# Nanobody substitutions against a SprT-like protein

The starting design is a 115-residue nanobody modelled against a SprT-like domain-containing protein from Nostocales.

Target sequence: MEDWQVFCTQWQQRLKLQDWDVNVKIVSLREMGESLSGSVTYNIGKKIADIKLIKPEDYPCDSMRPQDMEETLVHELLHLHFAPLGIENDTPEQLAEEQAINALAKALIQFKRSTTPMENFPEG

Starting binder: QLQLVESGGGLVQAGGSMRLSCAASRNVYGFNVGWHRQAPGKQRELVAKIIREYIDYADSVKGRFTISRDNTKNTVYLQMNSLKVEDTAVYYCAARGRHQMDKYWGQGTQVTVSS

A model of the two together, with the target as the first chain:
Amino acid sequence: MEDWQVFCTQWQQRLKLQDWDVNVKIVSLREMGESLSGSVTYNIGKKIADIKLIKPEDYPCDSMRPQDMEETLVHELLHLHFAPLGIENDTPEQLAEEQAINALAKALIQFKRSTTPMENFPEG
Amino acid sequence: QLQLVESGGGLVQAGGSMRLSCAASRNVYGFNVGWHRQAPGKQRELVAKIIREYIDYADSVKGRFTISRDNTKNTVYLQMNSLKVEDTAVYYCAARGRHQMDKYWGQGTQVTVSS
């Protein structure tokens, strides 16, 4: 079983979110409470956050793309940078935030995976 | 800030019906809004919740209770049918925004079901 709390701590360092206390939990669809790949709740003043990631068994089998739990984790963490804006639900500002976070999370994951060091040094 | 005021509680005979109202001080369409209840000596438990179009119920009330929302009145309702003595409790309305950790709570309304 992968340790998603450790992955979260590592991503907090990359994203400069070390001042946040973040807890990560893998949850069922019922515990998630909506048809979401992930969610984050937070308290800005205390800098604490809870991230929920949908477990693979409950990820929609008819989704347009396969589940990427690490990308979802990054997506939820990025909300912490936007949290001080106080963006309200169902506004053009929320749509812009979600679109920006989607693009940023995808790019950061792609960059991280393309720069992973080789296990052995290649011979010249 | 969000303020919540419950109403509609009272005394009802078993098998009866009652509708609770939770009036919010602003639109709560994007909020996770729920009805909770607490019987004497028991822990507060979630009864029903609504966020946008998603609705869920505790197993103990499925088929008997219905949660709904009127966005023009900023009000969330709990229709309780086929009431049982074990439904006796103080019922609380709670709401939180999508990312908020803490909930806003109403003061509660007493529902007493007599046999």
């Amino acid at each position: 079983m992968e340790d998603w709390q450790v992955f979260c701590t590592q991503w907090q360092q990359r994203l400069k979110l070390q001042d946040w206390d973040v807890n990560v939990k893998i949850v069922s669809l019922r515990e998630m409470g909506e048809s979401l790949s992930g969610s984050v709740t937070y308290n800005i003043g205390k800098k604490i956050a809870d991230i929920k990631l949908i477990k693979p068994e409950d990820y929609p089998c008819d989704s347009m793309r396969p589940q990427d739990m690490e990308e979802t984790l990054v997506h939820e963490l990025l909300h912490l940078h936007f949290a001080p804006l106080g963006i309200e639900n169902d506004t053009p500002e929320q749509l812009a935030e979600e679109q920006a976070i989607n693009a940023l999370a995808k790019a950061l994951i792609q960059f991280k995976r393309s720069t992973t060091p080789m296990e052995n040094f290649p011979e010249g | 800030q969000l303020q919540l005021v419950e109403s509609g509680g009272g005394l009802v005979q078993a098998g009866g019906s009652m509708r609770l109202s939770c009036a919010a001080s602003r639109n709560v369409y994007g909020f996770n809004v729920g009805w909770h209840r607490q019987a004497p000596g028991k822990q507060r438990e979630l009864v029903a919740k609504i966020i946008r179009e998603y609705i869920d119920y505790a197993d103990s009330v499925k088929g008997r209770f219905t949660i709904s929302r009127d966005n023009t009145k900023n009000t969330v309702y709990l229709q309780m049918n086929s009431l049982k003595v074990e439904d006796t409790a103080v019922y609380y309305c709670a709401a939180r925004g999508r990312h908020q950790m803490d909930k806003y709570w109403g003061q509660g309304t007493q529902v007493t079901v007599s046999s």

The binder's CDR3 loop lies along the target strand containing Tyr42. CDR1 meets the target loop around Asn89, while CDR2 reaches target Arg30, Glu34 and Asp90. Numbering is sequential along each chain, not by an antibody scheme.

Nothing here is measured: all structures and binding outcomes are computed. Each round alters the template, the best design so far.

## Round 1: Asp56Gln

Problem: Binder Asp56 forms a salt bridge with target Arg30. Does Asp56Gln make the binder less effective?

Solution: Yes, predicted binding is weaker. No reliable pose emerges, but neutral glutamine presumably cannot replace the charge pairing.

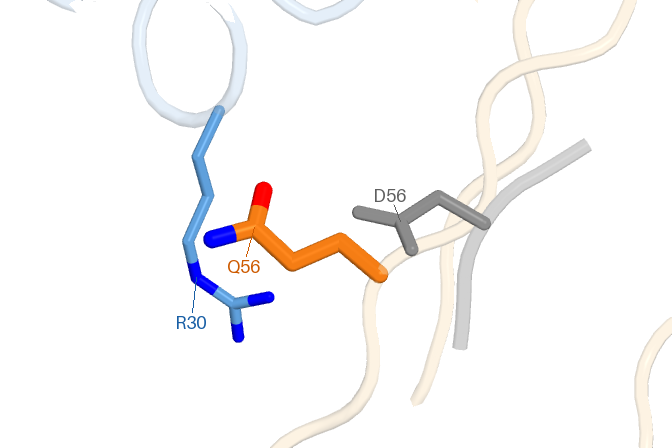
Asp56Gln beside target Arg30, with the old side chain gray, the new one orange and the target blue. These views use one predicted model apiece and draw its polar contacts as dashes; the text goes by what most predictions agree on, which may be fewer bonds.

## Round 2: Ile51Lys and Arg52Trp

Problem: Binder Ile51 rests against target Glu34, and binder Arg52 pairs with target Asp90. Should you worry about Ile51Lys with Arg52Trp?

Solution: Yes, binding is predicted to worsen greatly. The pose is uncertain; lost packing or the missing salt bridge could be responsible.

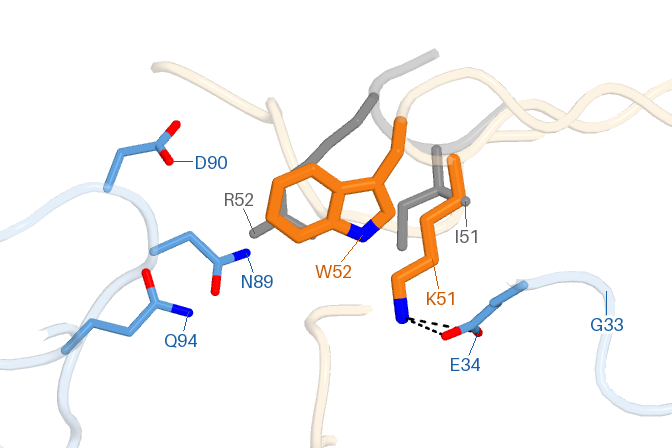
Ile51Lys and Arg52Trp near target Glu34 and Asp90.

## Round 3: Ile51Val, Arg98Glu and His99Tyr

Problem: Binder Ile51 contacts target Glu34, binder Arg98 pairs with target Glu98, and binder His99 meets target Val40, Tyr42 and His79. How do Ile51Val, Arg98Glu and His99Tyr fare together?

Solution: Far worse than the template in prediction, with no dependable pose. Placing an acid near target Glu98 may cause repulsion, though this round isolates no substitution.

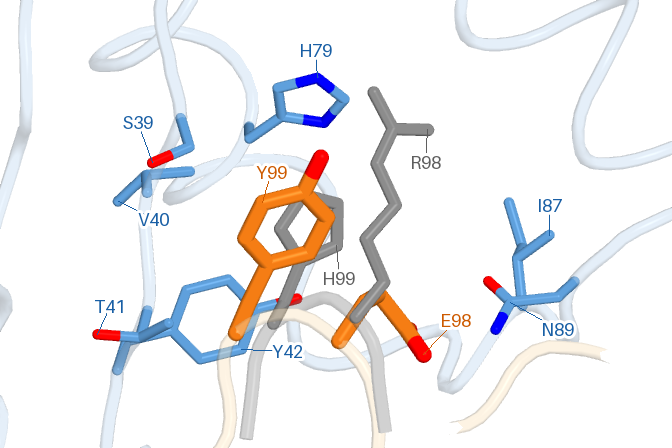
His99Tyr and Arg98Glu, overlaid on the template's pose, near target Tyr42, His79 and Asn89.

## Round 4: Tyr29Thr, Arg52Leu and Asp56Ser

Problem: Binder Tyr29 grazes target Asp90, while binder Arg52 and Asp56 pair with target Asp90 and Arg30, respectively. Do Tyr29Thr, Arg52Leu and Asp56Ser weaken binding?

Solution: Yes, predicted binding falls sharply. The binder cannot be placed reliably, plausibly because both charge pairs are removed.

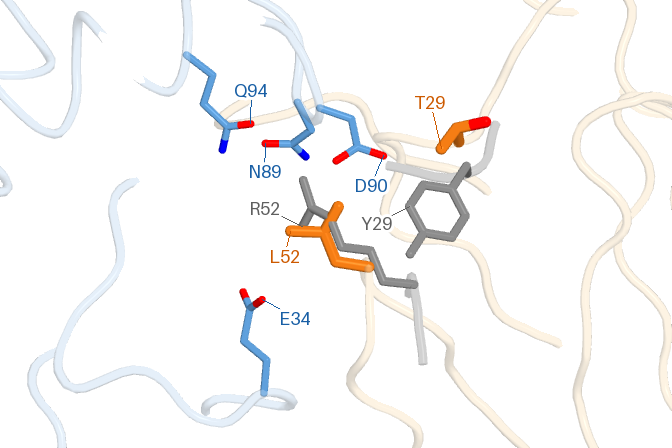
Arg52Leu and Tyr29Thr near target Asn89 and Asp90.

## Round 5: Arg98Tyr and Asp102Asn

Problem: In CDR3, Arg98 forms a salt bridge with target Glu98, and binder Asp102 brushes target Asn43. Are Arg98Tyr and Asp102Asn cause for concern?

Solution: Yes, binding is expected to worsen. Losing arginine's charge is a plausible cause, though no trustworthy pose supports it.

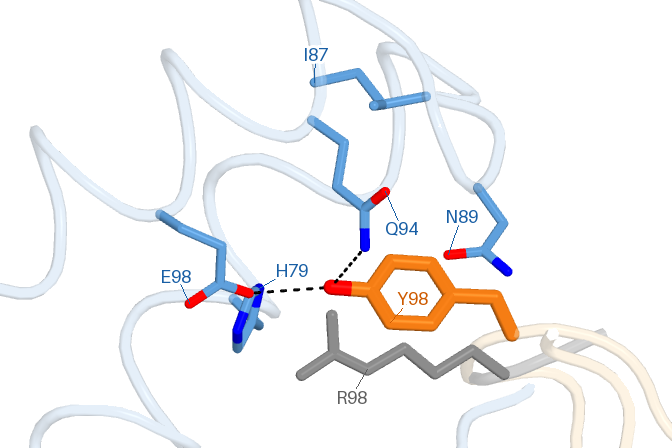
Arg98Tyr near target Asn89, Gln94 and Glu98.

## Round 6: Gly30Ala

Problem: In CDR1, the Gly30 backbone hydrogen-bonds to target Asn89. How does Gly30Ala compare with the template?

Solution: It fares about equally in prediction and is not kept. Alanine preserves the bond and nestles against target Asn89, so a methyl group seems tolerated without adding much.

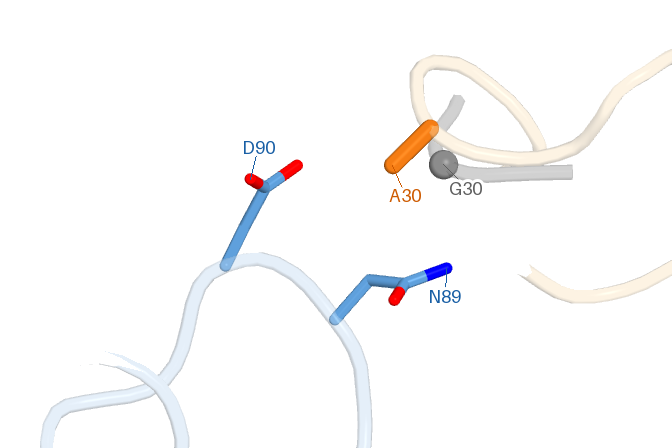
Gly30Ala beside target Asn89 and Asp90.

## Round 7: His99Lys

Problem: Binder His99 hydrogen-bonds to the backbone of target Val40 and Tyr42 and lies against target Tyr42 and His79. Does His99Lys make the binder less effective?

Solution: Yes, it is predicted to be less effective, and its placement is uncertain. A flexible, charged chain probably suits these aromatic neighbours less than a ring does.

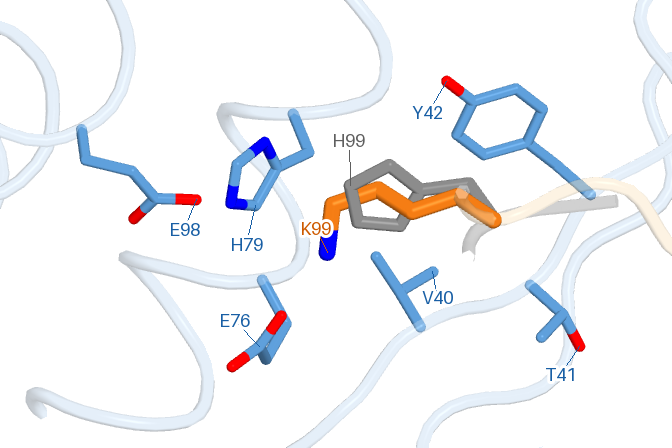
His99Lys near target Val40, Tyr42 and His79.

## Round 8: His99Tyr

Problem: Binder His99 again starts against target Val40, Tyr42 and His79. Should you fear that His99Tyr alone wrecks binding?

Solution: No, it is predicted to enhance binding and enters the template. Tyrosine contacts all three residues, keeps the backbone bond to target Tyr42 and hydrogen-bonds to target Glu98. Its larger, hydroxyl-tipped ring likely fills the site better, which suggests that round 3 suffers from the accompanying substitutions.

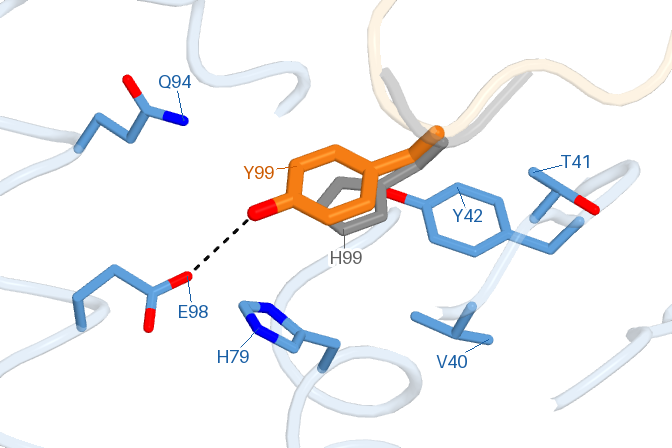
His99Tyr among target Val40, Tyr42, His79 and Glu98.

## Round 9: Lys49Asn and Arg96Gln

Problem: Binder Lys49 (CDR2) and Arg96 (CDR3) only skim target Gly33 and Thr41, respectively. How does Lys49Asn with Arg96Gln fare?

Solution: Worse, by prediction. Binder Asn49 has no lasting contact, Gln96 stays marginal, and Tyr54 shifts from target Gly33 to Ser35. Removing positive charges near an acidic target may contribute.

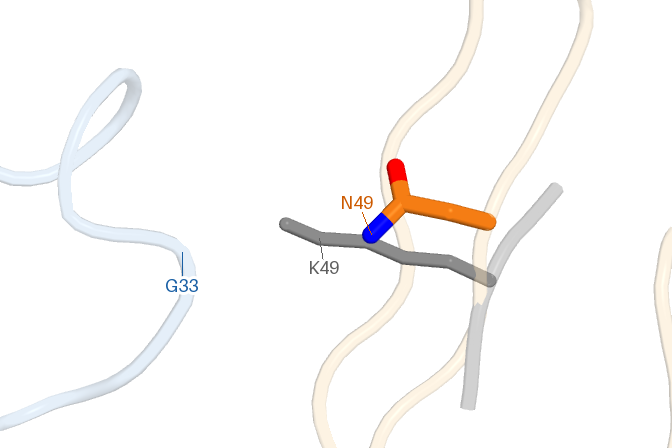
Lys49Asn near target Gly33.

## Round 10: Asn32Tyr and Gly97Ala

Problem: Neither Asn32 in CDR1 nor Gly97 in CDR3 touches the target consistently. Do Asn32Tyr and Gly97Ala impair binding?

Solution: No, predicted binding improves, and both carry forward. Binder Tyr32 lies against target Glu34 and hydrogen-bonds to it, while binder Ala97 makes no stable contact. Tyrosine's reach may explain the gain, but neither substitution is tested alone.

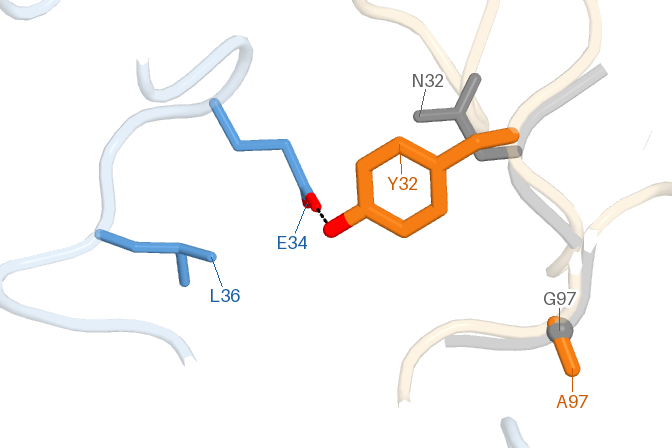
Asn32Tyr and Gly97Ala with target Glu34 and Leu36.

## Round 11: Arg98Gln

Problem: In this template, binder Arg98 leans on target Asn89. Is Arg98Gln anything to worry about?

Solution: Yes, predicted binding is much worse, with no reliable pose. That modest contact hardly explains the drop; arginine's charge may matter near the target's acidic residues.

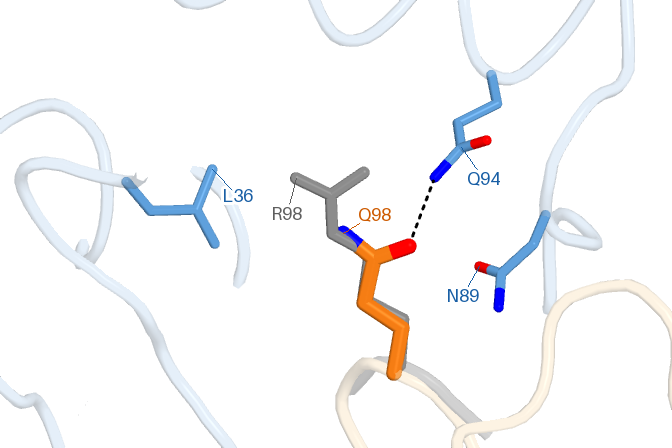
Arg98Gln near target Leu36, Asn89 and Gln94.

## Round 12: Tyr57Glu, Ala58Met and Ala97Gly

Problem: In CDR2, the Tyr57 backbone hydrogen-bonds to target Arg30, which binder Ala58 grazes; binder Ala97 lacks steady contact. How do Tyr57Glu, Ala58Met and Ala97Gly fare?

Solution: Better in prediction, making this the template. Binder Glu57 and Met58 only brush target Arg30, and the restored binder Gly97 stays unengaged, but binder Lys49 gains a hydrogen bond to that arginine's backbone. This bond or the added negative charge nearby may help.

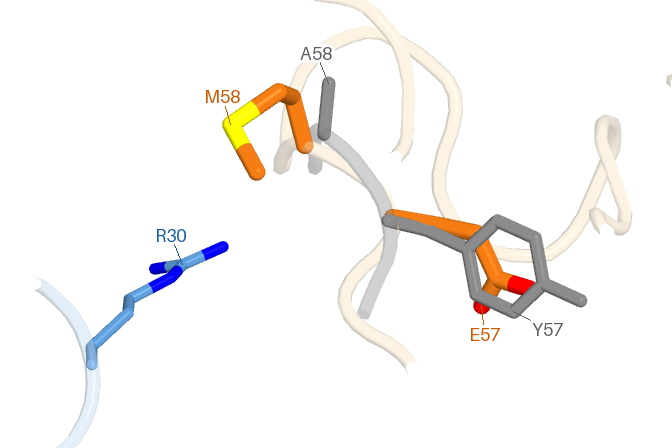
Tyr57Glu and Ala58Met beside target Arg30.

## Round 13: Tyr54Lys, Met58Trp and Tyr99Met

Problem: Binder Tyr54 covers target Gly33 and Glu34, and binder Met58 skims target Arg30. Binder Tyr99 sits against target Tyr42 and His79, bonding to Gln94 and Glu98. Do Tyr54Lys, Met58Trp and Tyr99Met weaken binding?

Solution: Yes, the predicted loss is large. The pose is unresolved, but removing both tyrosines plausibly costs packing and hydrogen bonds.

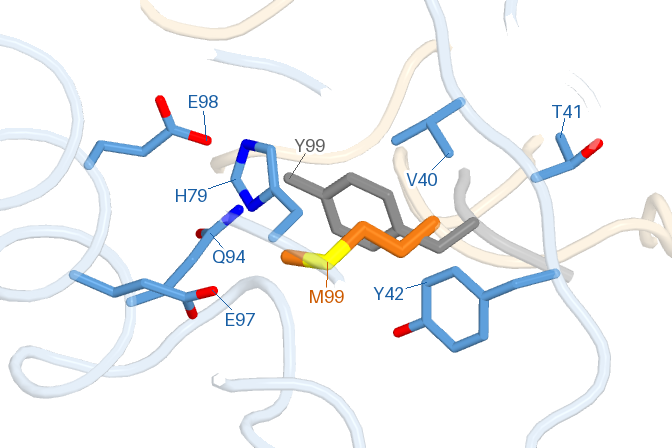
Tyr99Met among target Tyr42, His79, Gln94 and Glu98.

## Round 14: Arg98Thr and Tyr99Lys

Problem: Binder Arg98 touches target Asn89, while binder Tyr99 links the target's Tyr42 strand to its Glu98 helix. Should Arg98Thr with Tyr99Lys worry you?

Solution: Yes, binding is expected to deteriorate sharply. Binder Thr98 hydrogen-bonds to target Asn89, and binder Lys99 holds the strand but loses the helix bonds. Binder Lys49 and Arg52 also lose hydrogen bonds, suggesting that the disturbance spreads.

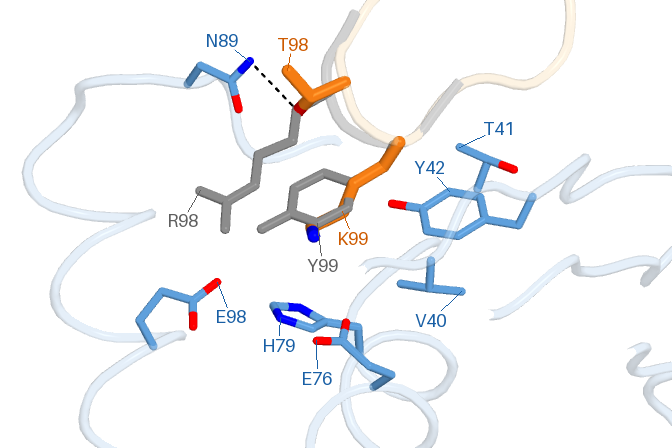
Tyr99Lys and Arg98Thr near target Tyr42, His79 and Asn89.

## Round 15: Gly30Tyr, Glu57Tyr and Tyr99Glu

Problem: Binder Gly30 bonds to target Asn89, binder Glu57 grazes target Arg30, and binder Tyr99 spans strand and helix. How do Gly30Tyr, Glu57Tyr and Tyr99Glu fare?

Solution: Far worse in prediction. Binder Tyr30 and Tyr57 hydrogen-bond to target Asp90 and Arg30, respectively, but binder Arg52 loses target Asn89 and Asp90. Binder Glu99 retains only target Tyr42. Crowding at the loop and repulsion from target Glu98 could both contribute.

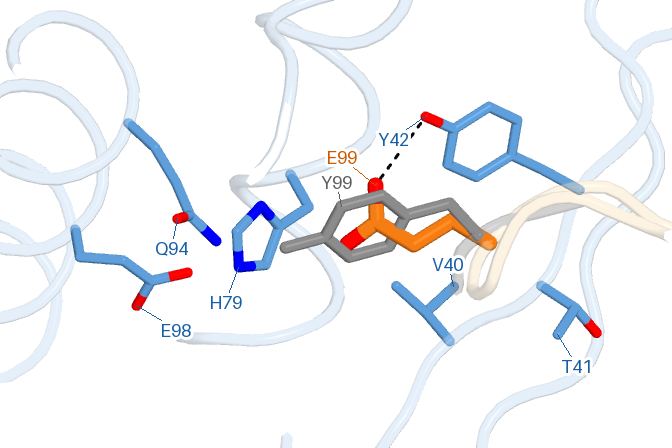
Tyr99Glu near target Tyr42, His79 and Glu98.

## Round 16: Ile51Arg, Arg96His and Gln100Ile

Problem: Binder Ile51 rests on target Glu34, while binder Arg96 and Gln100 brush the strand around target Thr41. Do Ile51Arg, Arg96His and Gln100Ile make the binder less effective?

Solution: Yes, much less in prediction, with no credible pose. As in round 2, a long charged residue may fit poorly at binder position 51, though neither round isolates it.

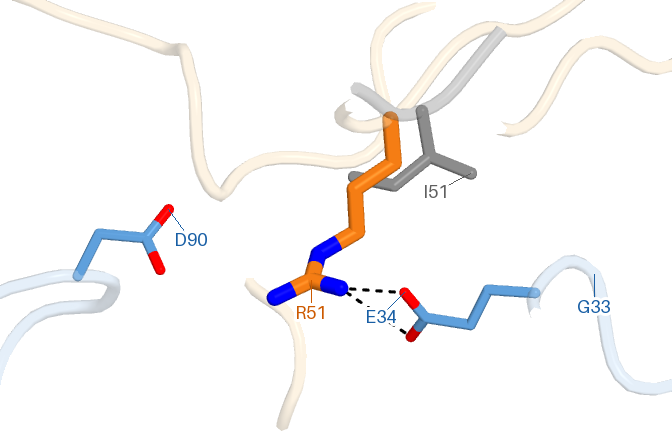
Ile51Arg near target Gly33, Glu34 and Asp90.

## Round 17: Gly30Ser, Tyr54Gln and Gln100Thr

Problem: Binder Gly30 bonds to target Asn89, binder Tyr54 covers target Gly33 and Glu34, and binder Gln100 skims target Thr41 and Tyr42. Should you worry about Gly30Ser, Tyr54Gln and Gln100Thr?

Solution: Yes, predicted binding drops steeply. Binder Ser30 and Thr100 preserve the earlier contacts, but binder Gln54 loses target Gly33, and binder Lys49 loses its bond to target Arg30. The missing ring may loosen CDR2.

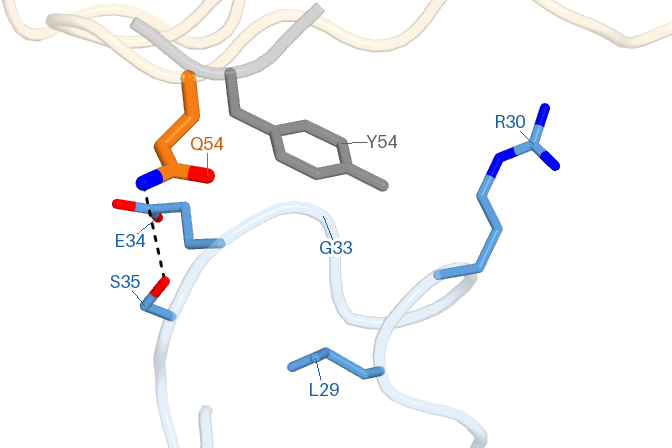
Tyr54Gln near target Arg30, Gly33 and Glu34.

## The resulting design

The best design comes from round 12 and differs from the start by Asn32Tyr, Tyr57Glu, Ala58Met and His99Tyr. It is predicted to bind far better than the start, with moderate confidence in the modelled interface.

Final binder: QLQLVESGGGLVQAGGSMRLSCAASRNVYGFYVGWHRQAPGKQRELVAKIIREYIDEMDSVKGRFTISRDNTKNTVYLQMNSLKVEDTAVYYCAARGRYQMDKYWGQGTQVTVSS

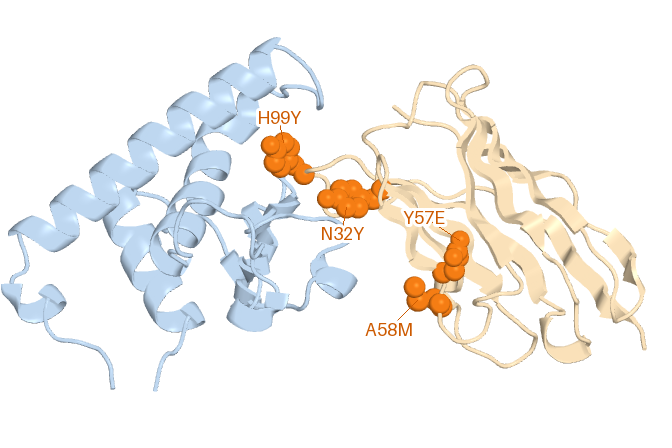
The final complex, with the target pale blue, the binder pale orange and side chains differing from the start as orange spheres.

## What this target wants

In CDR3, the predictions favor tyrosine at 99, with a ring for target Tyr42 and His79 and a hydroxyl for target Gln94 and Glu98. They also favor arginine at binder position 98. Binder Met101, never varied, packs along the target strands.

Around target Glu34, the favored design offers tyrosines at 32 and 54 and isoleucine at 51. Binder Arg26 and Arg52 pair with target Glu88 and Asp90, respectively. Binder Asp56 and Asp59 pair with target Arg30, whose backbone accepts a bond from binder Lys49.

The predictions argue against neutralizing binder Asp56 or Arg98, or giving up the ring at 99. Less directly, combined substitutions caution against long charged residues at binder position 51 and against replacing Lys49, Arg52 or Tyr54.